The target was the transcription elongation factor GreB from Myxococcia.

Target sequence: MSDRDYISEAGFKKLTGEVEHLLTVERPRVVNQVAAAAAEGDRSENAEYIYGKKRLREIDKRVEFLSKRLDILEVVPQPKNTDRARLLSWVHVEDEDGTSKVFRVVGADETDAKRNWISWKSPVGRSLLGKAVDDEVKIKTPGGAVVYLVVEITNHSLSSPN

Starting binder sequence: SESVEEIIRRKAKVYLYMILYKVEKNIKSFARKLKKKGRLPNIDGIISYLYDLVEKMEVSESIKEEMREEVEKFAEKLYKEIKKQ

Modelled complex:
Amino acid sequence: MSDRDYISEAGFKKLTGEVEHLLTVERPRVVNQVAAAAAEGDRSENAEYIYGKKRLREIDKRVEFLSKRLDILEVVPQPKNTDRARLLSWVHVEDEDGTSKVFRVVGADETDAKRNWISWKSPVGRSLLGKAVDDEVKIKTPGGAVVYLVVEITNHSLSSPN
Amino acid sequence: SESVEEIIRRKAKVYLYMILYKVEKNIKSFARKLKKKGRLPNIDGIISYLYDLVEKMEVSESIKEEMREEVEKFAEKLYKEIKKQ
């Protein structure tokens, strides 16, 4: 099974920028702070030393994680064609009650529940990919089946009505 | 949109930073062990290896020059840190 995933150009810039910041700014700063704390007293009782060492481990863990993600990520451009839902499309749907939602189908590194940015591997994401306006999708959830009608597909964000 | 060259540059830069990070961690740990025995690590050999890595990258000369500058900055930092110890 393929472990490949996808990321927007903006997302890729953000992740590579995070690695650069962690390795060239944040980690050196924390290393210096730990060294200064170590010079001032008993390391076992120095909260700044203990916290700094913890922060270094967190940085190292994050860098290792991002390295593995960047190895399998493919950078994809924002789609120009909106005849069908594609990766990075915004998809406006209506449920059976007539309630509107706007999803964006993204890779795992760009999901955001507050904005309804959902993974292409999720049940909703899988169901929306390849669909056109007027298609219906039926998605099983723990609370039962949900039916969405695709109303609009765009290559730019859709604002919710105020 | 971001050009193919910019994507290649970002990949090369992140790749180099991850190598520099691993080198620095290993050297500092190894240097502490050698200092107890009154020795210093072979920094020149490691820095030579890093420059060779950059020259072997399949990237434009402009990108290689940027990477050489990063290796040079790293080398200066590392020599200063080892001398302090």

All structures here are models, and every effect on binding was calculated, not measured.

The first design made the changes K11→R/K13→V/M18→E. Binder K11 had rested against target F12, binder K13 had formed a salt bridge with target E20, and M18 had lain against target V19 and S67. The combination was predicted to be neutral, so the starting sequence remained the reference, the best design so far. R11 kept F12 and hydrogen-bonded to the target backbone at L70 and L73, E18 hydrogen-bonded to S67, and V13 made no lasting contact. Binder I7 also reached F12, and binder R10 bonded to target T16. These gains may have offset the lost salt bridge and methionine packing.

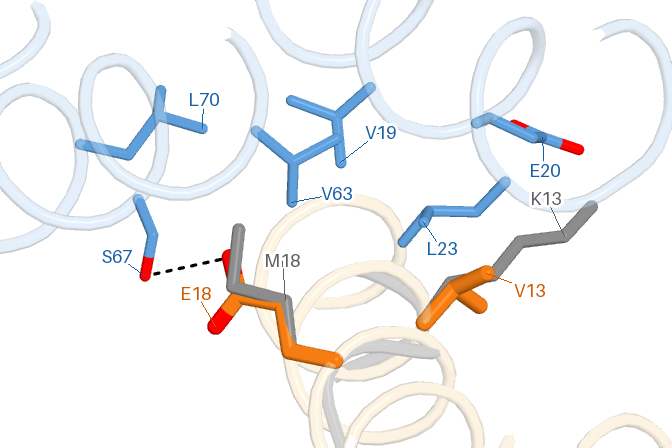
M18→E and K13→V near target V19, E20 and S67, with old side chains gray, new ones orange and target residues blue. In every panel, a dashed line is a polar contact in that particular model; the text goes by what most predictions agree on, which may be fewer bonds.

Next came E2→L/K11→D/Y21→F. Binder E2 had made a backbone hydrogen bond to target E9, and K11 had touched F12. Binder Y21 had sat against target L23, R27 and D60, hydrogen-bonding to D60. Computed binding went down sharply, and the changes were dropped. The binder could no longer be placed reliably. Phenylalanine lacks the hydroxyl that suits D60, and aspartate is a poor partner for an aromatic ring, but neither explanation was tested alone.

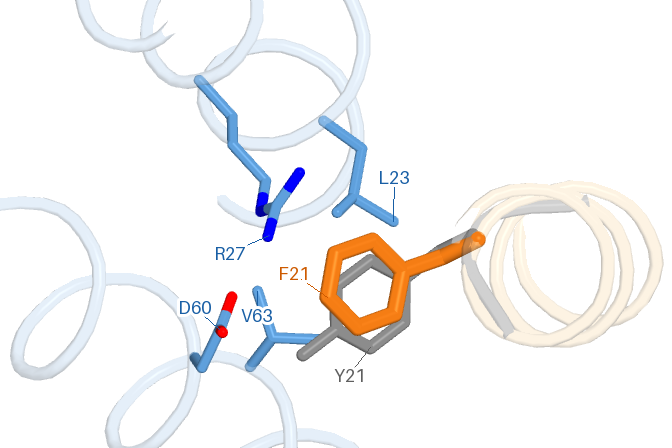
Y21→F, laid onto the earlier design's pose, with target L23, R27, D60 and V63.

K11→V/K13→R/Y21→I altered the binder residues facing target F12, E20 and the L23/R27/D60 patch, respectively. This design ranked far worse and was discarded. Its binding mode was uncertain. Arginine could in principle have kept the salt bridge, so suspicion fell more on the shorter, branched side chains at 11 and 21.

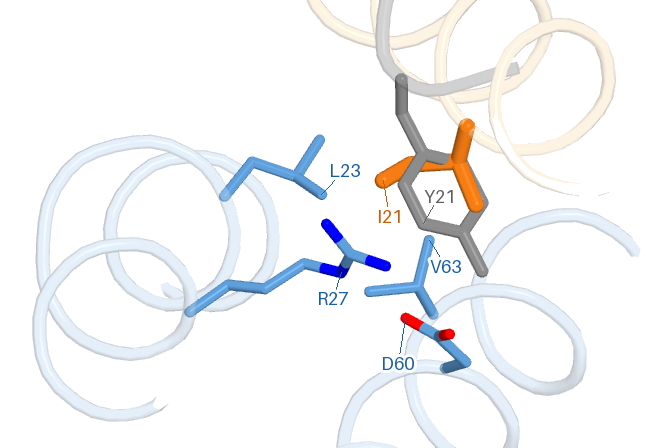
Y21→I with target L23, R27, D60 and V63.

The single change M18→Y replaced the methionine lying against target V19 and S67. The predicted effect was strongly positive, and this became the reference. Y18 lay across target V63, E64 and S67 and hydrogen-bonded to E64, while binder K22 gained a salt bridge to the same glutamate. Tyrosine probably suited this partly polar helix face because it offered both a broad ring for packing and a hydroxyl for the carboxylate.

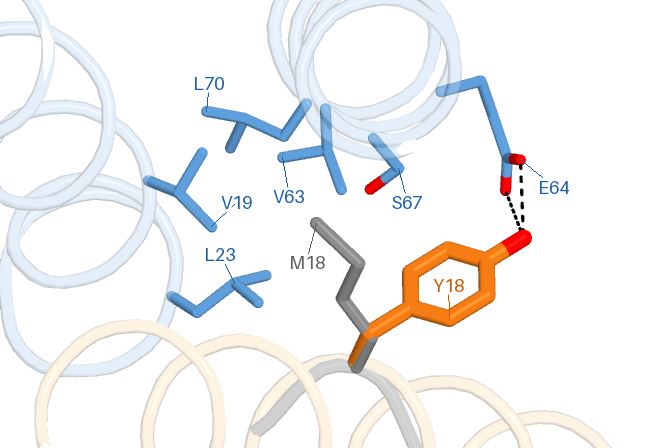
M18→Y with target V19, V63, E64 and S67.

In R10→P/K13→H/K22→Q, the binder's arginine had touched target F12, K13 and T16, despite sharing a positive charge with that lysine. Binder K13 and K22 had paired with target E20 and E64. The set was predicted to be strongly deleterious and was not kept. No dependable complex emerged. Proline may have distorted the binder's first helix, and both lysines gave way to largely uncharged residues, so several causes were plausible.

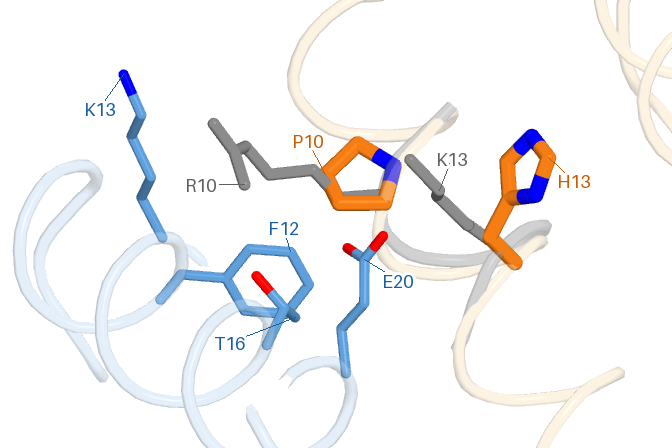
R10→P and K13→H with target F12, K13, T16 and E20.

L20→M/K77→W changed positions in the binder's first and fourth helices, neither of which had held a steady contact with the target. The design ranked better and took over as the reference. Neither new side chain made a steady contact in this model, although binder E24 gained a salt bridge to target R27. An indirect effect on helix packing was possible, but the contacts did not show which change mattered.

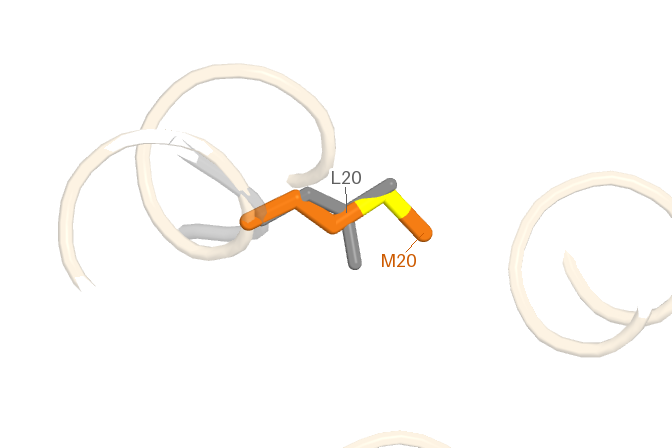
L20→M, with no target residue close enough to be drawn.

K13→L/R39→K/K84→A removed the binder lysine paired with target E20 and altered a loop residue and a fourth-helix residue that had both been clear of the target. Computed binding hardly moved, and the reference stood. None of the new residues engaged the target, though binder Y17 picked up target L23. As in the first design, the salt bridge to E20 looked dispensable, perhaps because an exposed ion pair gains little over contact with water.

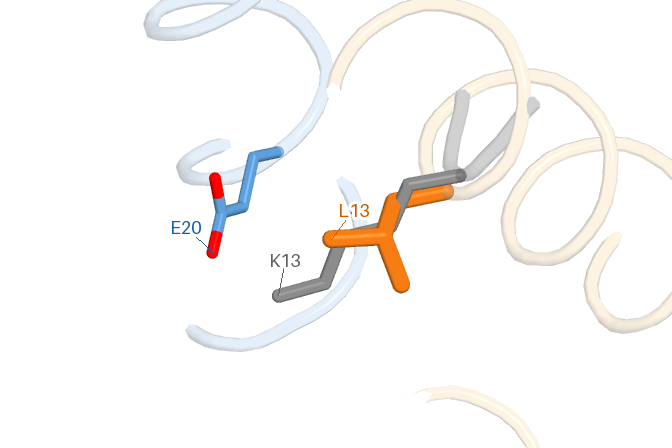
K13→L with target E20.

The following design carried E2→V/R10→W/Y17→N. Binder E2 had bonded to E9 through the backbone, R10 had touched target F12, K13 and T16 with a hydrogen bond to T16, and Y17 had covered target E20 and T24. The changes were expected to reduce affinity greatly and were abandoned. The prediction gave no trustworthy placement. Tryptophan may have fitted poorly where a flexible arginine had been, and asparagine could hardly have covered the same surface as a ring.

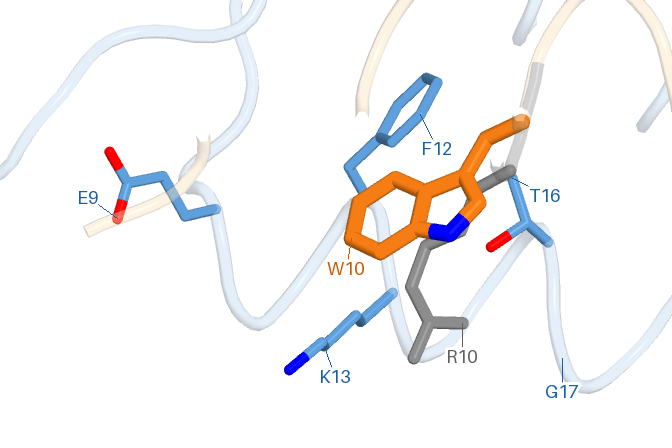
R10→W with target E9, F12, K13, T16 and G17.

E2→L/Y17→F/K25→Y again changed the binder residues at target E9 and at E20 and T24, along with the lysine paired with target D60. The predicted effect was negative, so the reference was retained. L2 kept the backbone bond and added packing with target E9, F12 and K13, F17 kept the tyrosine's contacts, and binder K11 bonded to the backbone of L73. However, Y25 only grazed R27, and binder Y21 lost a hydrogen bond that it made to E64 in the reference. The losses around these acidic residues were the likelier cost.

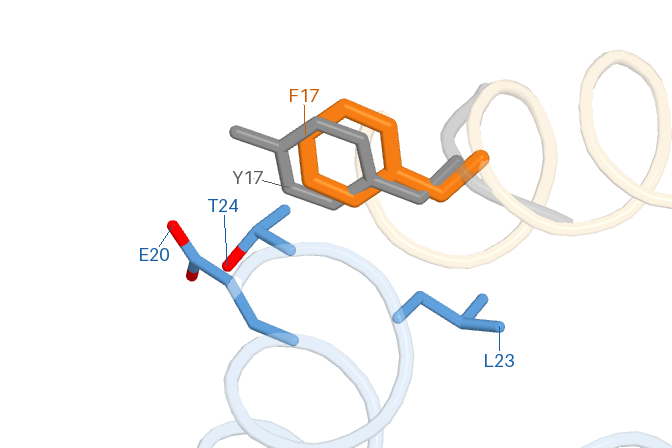
Y17→F with target E20, L23 and T24.

K22→R/K25→M replaced the binder lysines that had formed salt bridges with target E64 and D60. Computed binding fell steeply, and the pair was rejected. R22 scarcely reached E64, and M25 only brushed R27 and D60. Binder Y18 also lost its packing with E64, and Y21 its hydrogen bond there. Keeping a positive charge at 22 was apparently not enough to preserve this network, at least with K25 gone.

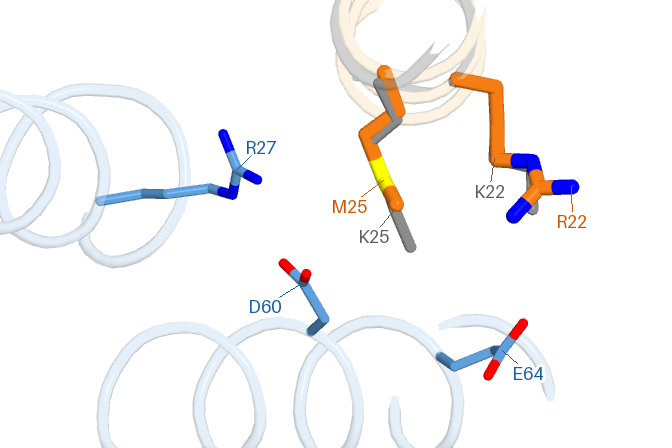
K25→M and K22→R with target R27, D60 and E64.

With V14→M/K22→Y, the binder gave up a valine nestled against target T16 and V19, and the lysine paired with E64. It ranked far below the reference and was set aside. M14 kept the valine's partners, but Y22 found no stable contact and binder Y18 came away from target V63. The lost salt bridge was a likely contributor, though the longer methionine could also have shifted the helix.

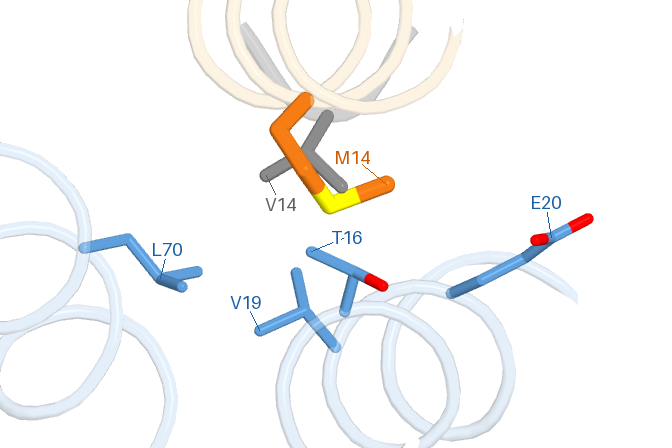
V14→M with target T16, V19, E20 and L70.

E24→S, made alone, removed the binder glutamate that had paired with target R27. This was predicted to be deleterious, and the reference kept E24. The serine made only marginal contact with R27. Being short and uncharged, it presumably could not make up for the salt bridge.

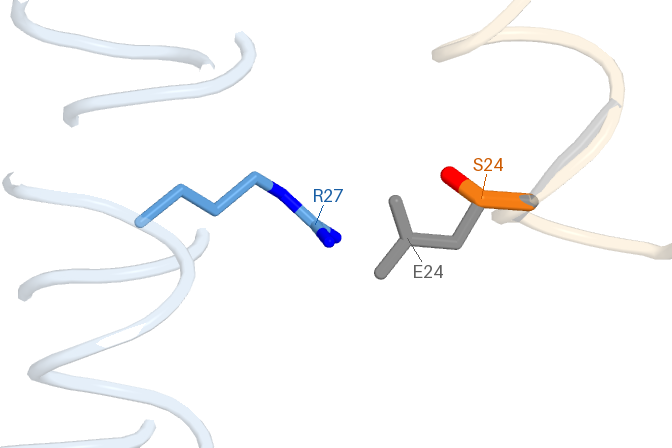
E24→S with target R27.

Y17→F/Y21→T changed the binder tyrosine over target E20 and T24, and the one spanning L23, R27, D60 and V63 with hydrogen bonds to D60 and E64. The predicted effect was strongly negative, and neither change was adopted. The binder's position was left unresolved. Since F17 had preserved its contacts in an earlier design, the small threonine at 21 was the likelier cause. Every design that replaced Y21 had lost a well-defined pose, although always with other changes present.

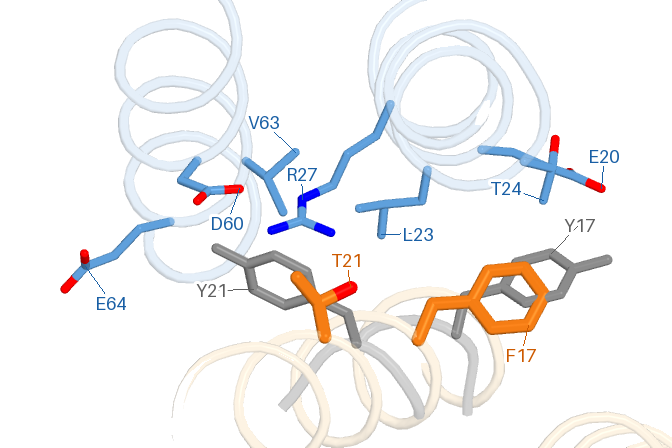
Y21→T and Y17→F with target E20, L23, T24, R27, D60, V63 and E64.

S3→A/E24→S/E81→L combined removal of the salt bridge to target R27 with changes at binder positions that had no regular target partner. The set was expected to enhance affinity and became the reference. L81, on the fourth helix, settled against target V31, S24 hydrogen-bonded to R27, and A3 lightly touched E9. Binder R10 gained a hydrogen bond to the backbone of target K13, and Y17 bonded to E20 and reached L23. Meanwhile, Y21 lost its hydrogen bond to D60, and K25 its salt bridge there. Because E24→S alone had ranked worse, the gain probably depended on the other changes, with the hydrophobic contact of L81 the most direct candidate.

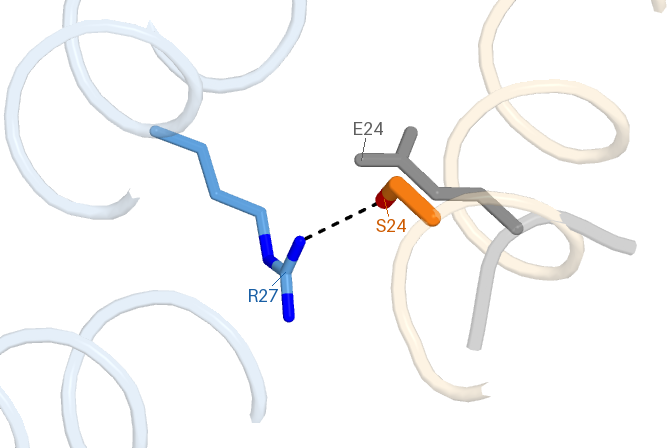
E24→S with target R27.

K13→M/Y17→F/Y18→W changed the binder lysine paired with E20, the tyrosine on E20, L23 and T24, and the tyrosine on V63, E64 and S67. These tyrosines had hydrogen-bonded to target E20 and E64, respectively. The design ranked about level with the reference, which stayed in place. M13 had no persistent contact. F17 and W18 kept the packing without the hydrogen bonds, and binder K25 formed a salt bridge with E64. Ring coverage may have mattered more than the hydroxyls, or the new ion pair may have compensated.

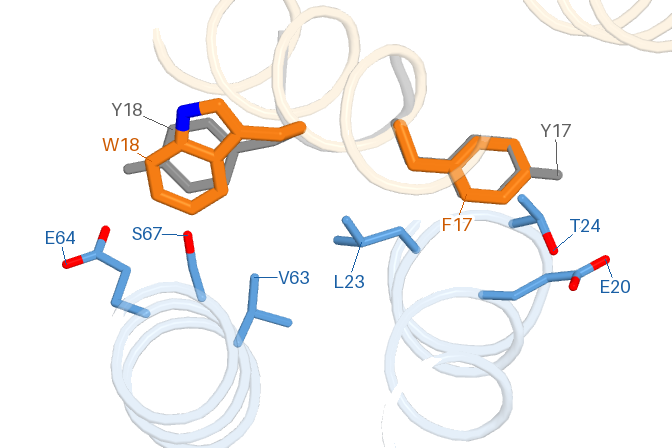
Y18→W and Y17→F with target E20, L23, T24, V63, E64 and S67.

The best design overall carried S3→A/M18→Y/L20→M/E24→S/K77→W/E81→L. It ranked far better than the start, and its interface was predicted with confidence. In this model, binder W77 lay against target P28 and V31 and hydrogen-bonded to N32.

Final binder sequence: SEAVEEIIRRKAKVYLYYIMYKVSKNIKSFARKLKKKGRLPNIDGIISYLYDLVEKMEVSESIKEEMREEVEKFAEWLYKLIKKQ

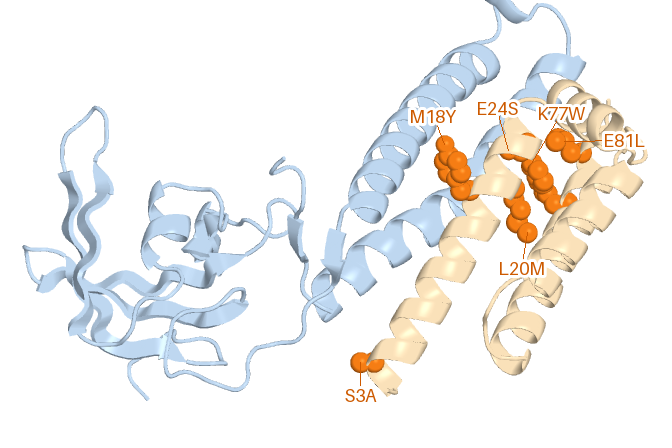
The whole final complex, with the target pale blue, the binder pale orange and side chains that differ from the start as orange spheres.

Taken together, the predictions favored a binder helix presenting aromatic rings at 17, 18 and 21 to the target surface from E20 to R27 and from D60 to S67. Tyrosine at 18 gave the clearest isolated gain, and tyrosine seemed the safest choice at 21. Phenylalanine at 17 and tryptophan at 18 were tolerated together. Further along, binder I7, R10, K11 and V14 covered target F12, T16 and V19 with hydrophobic side chains or the long stems of basic ones, while W77 and L81 supplied large hydrophobic groups near target V31.

The rankings also favored keeping lysine at binder position 22, near target E64, although it was never changed alone and its salt bridge was absent from the final model. Glutamate at 24 was preferred over serine in isolation, whereas the lysine at 13 could be exchanged for valine, leucine or methionine in neutral designs. On evidence from combined changes, the choices to avoid were replacing Y21, putting proline or tryptophan at 10, shortening the side chains at 11 or 17, and disrupting the polar network around target E64.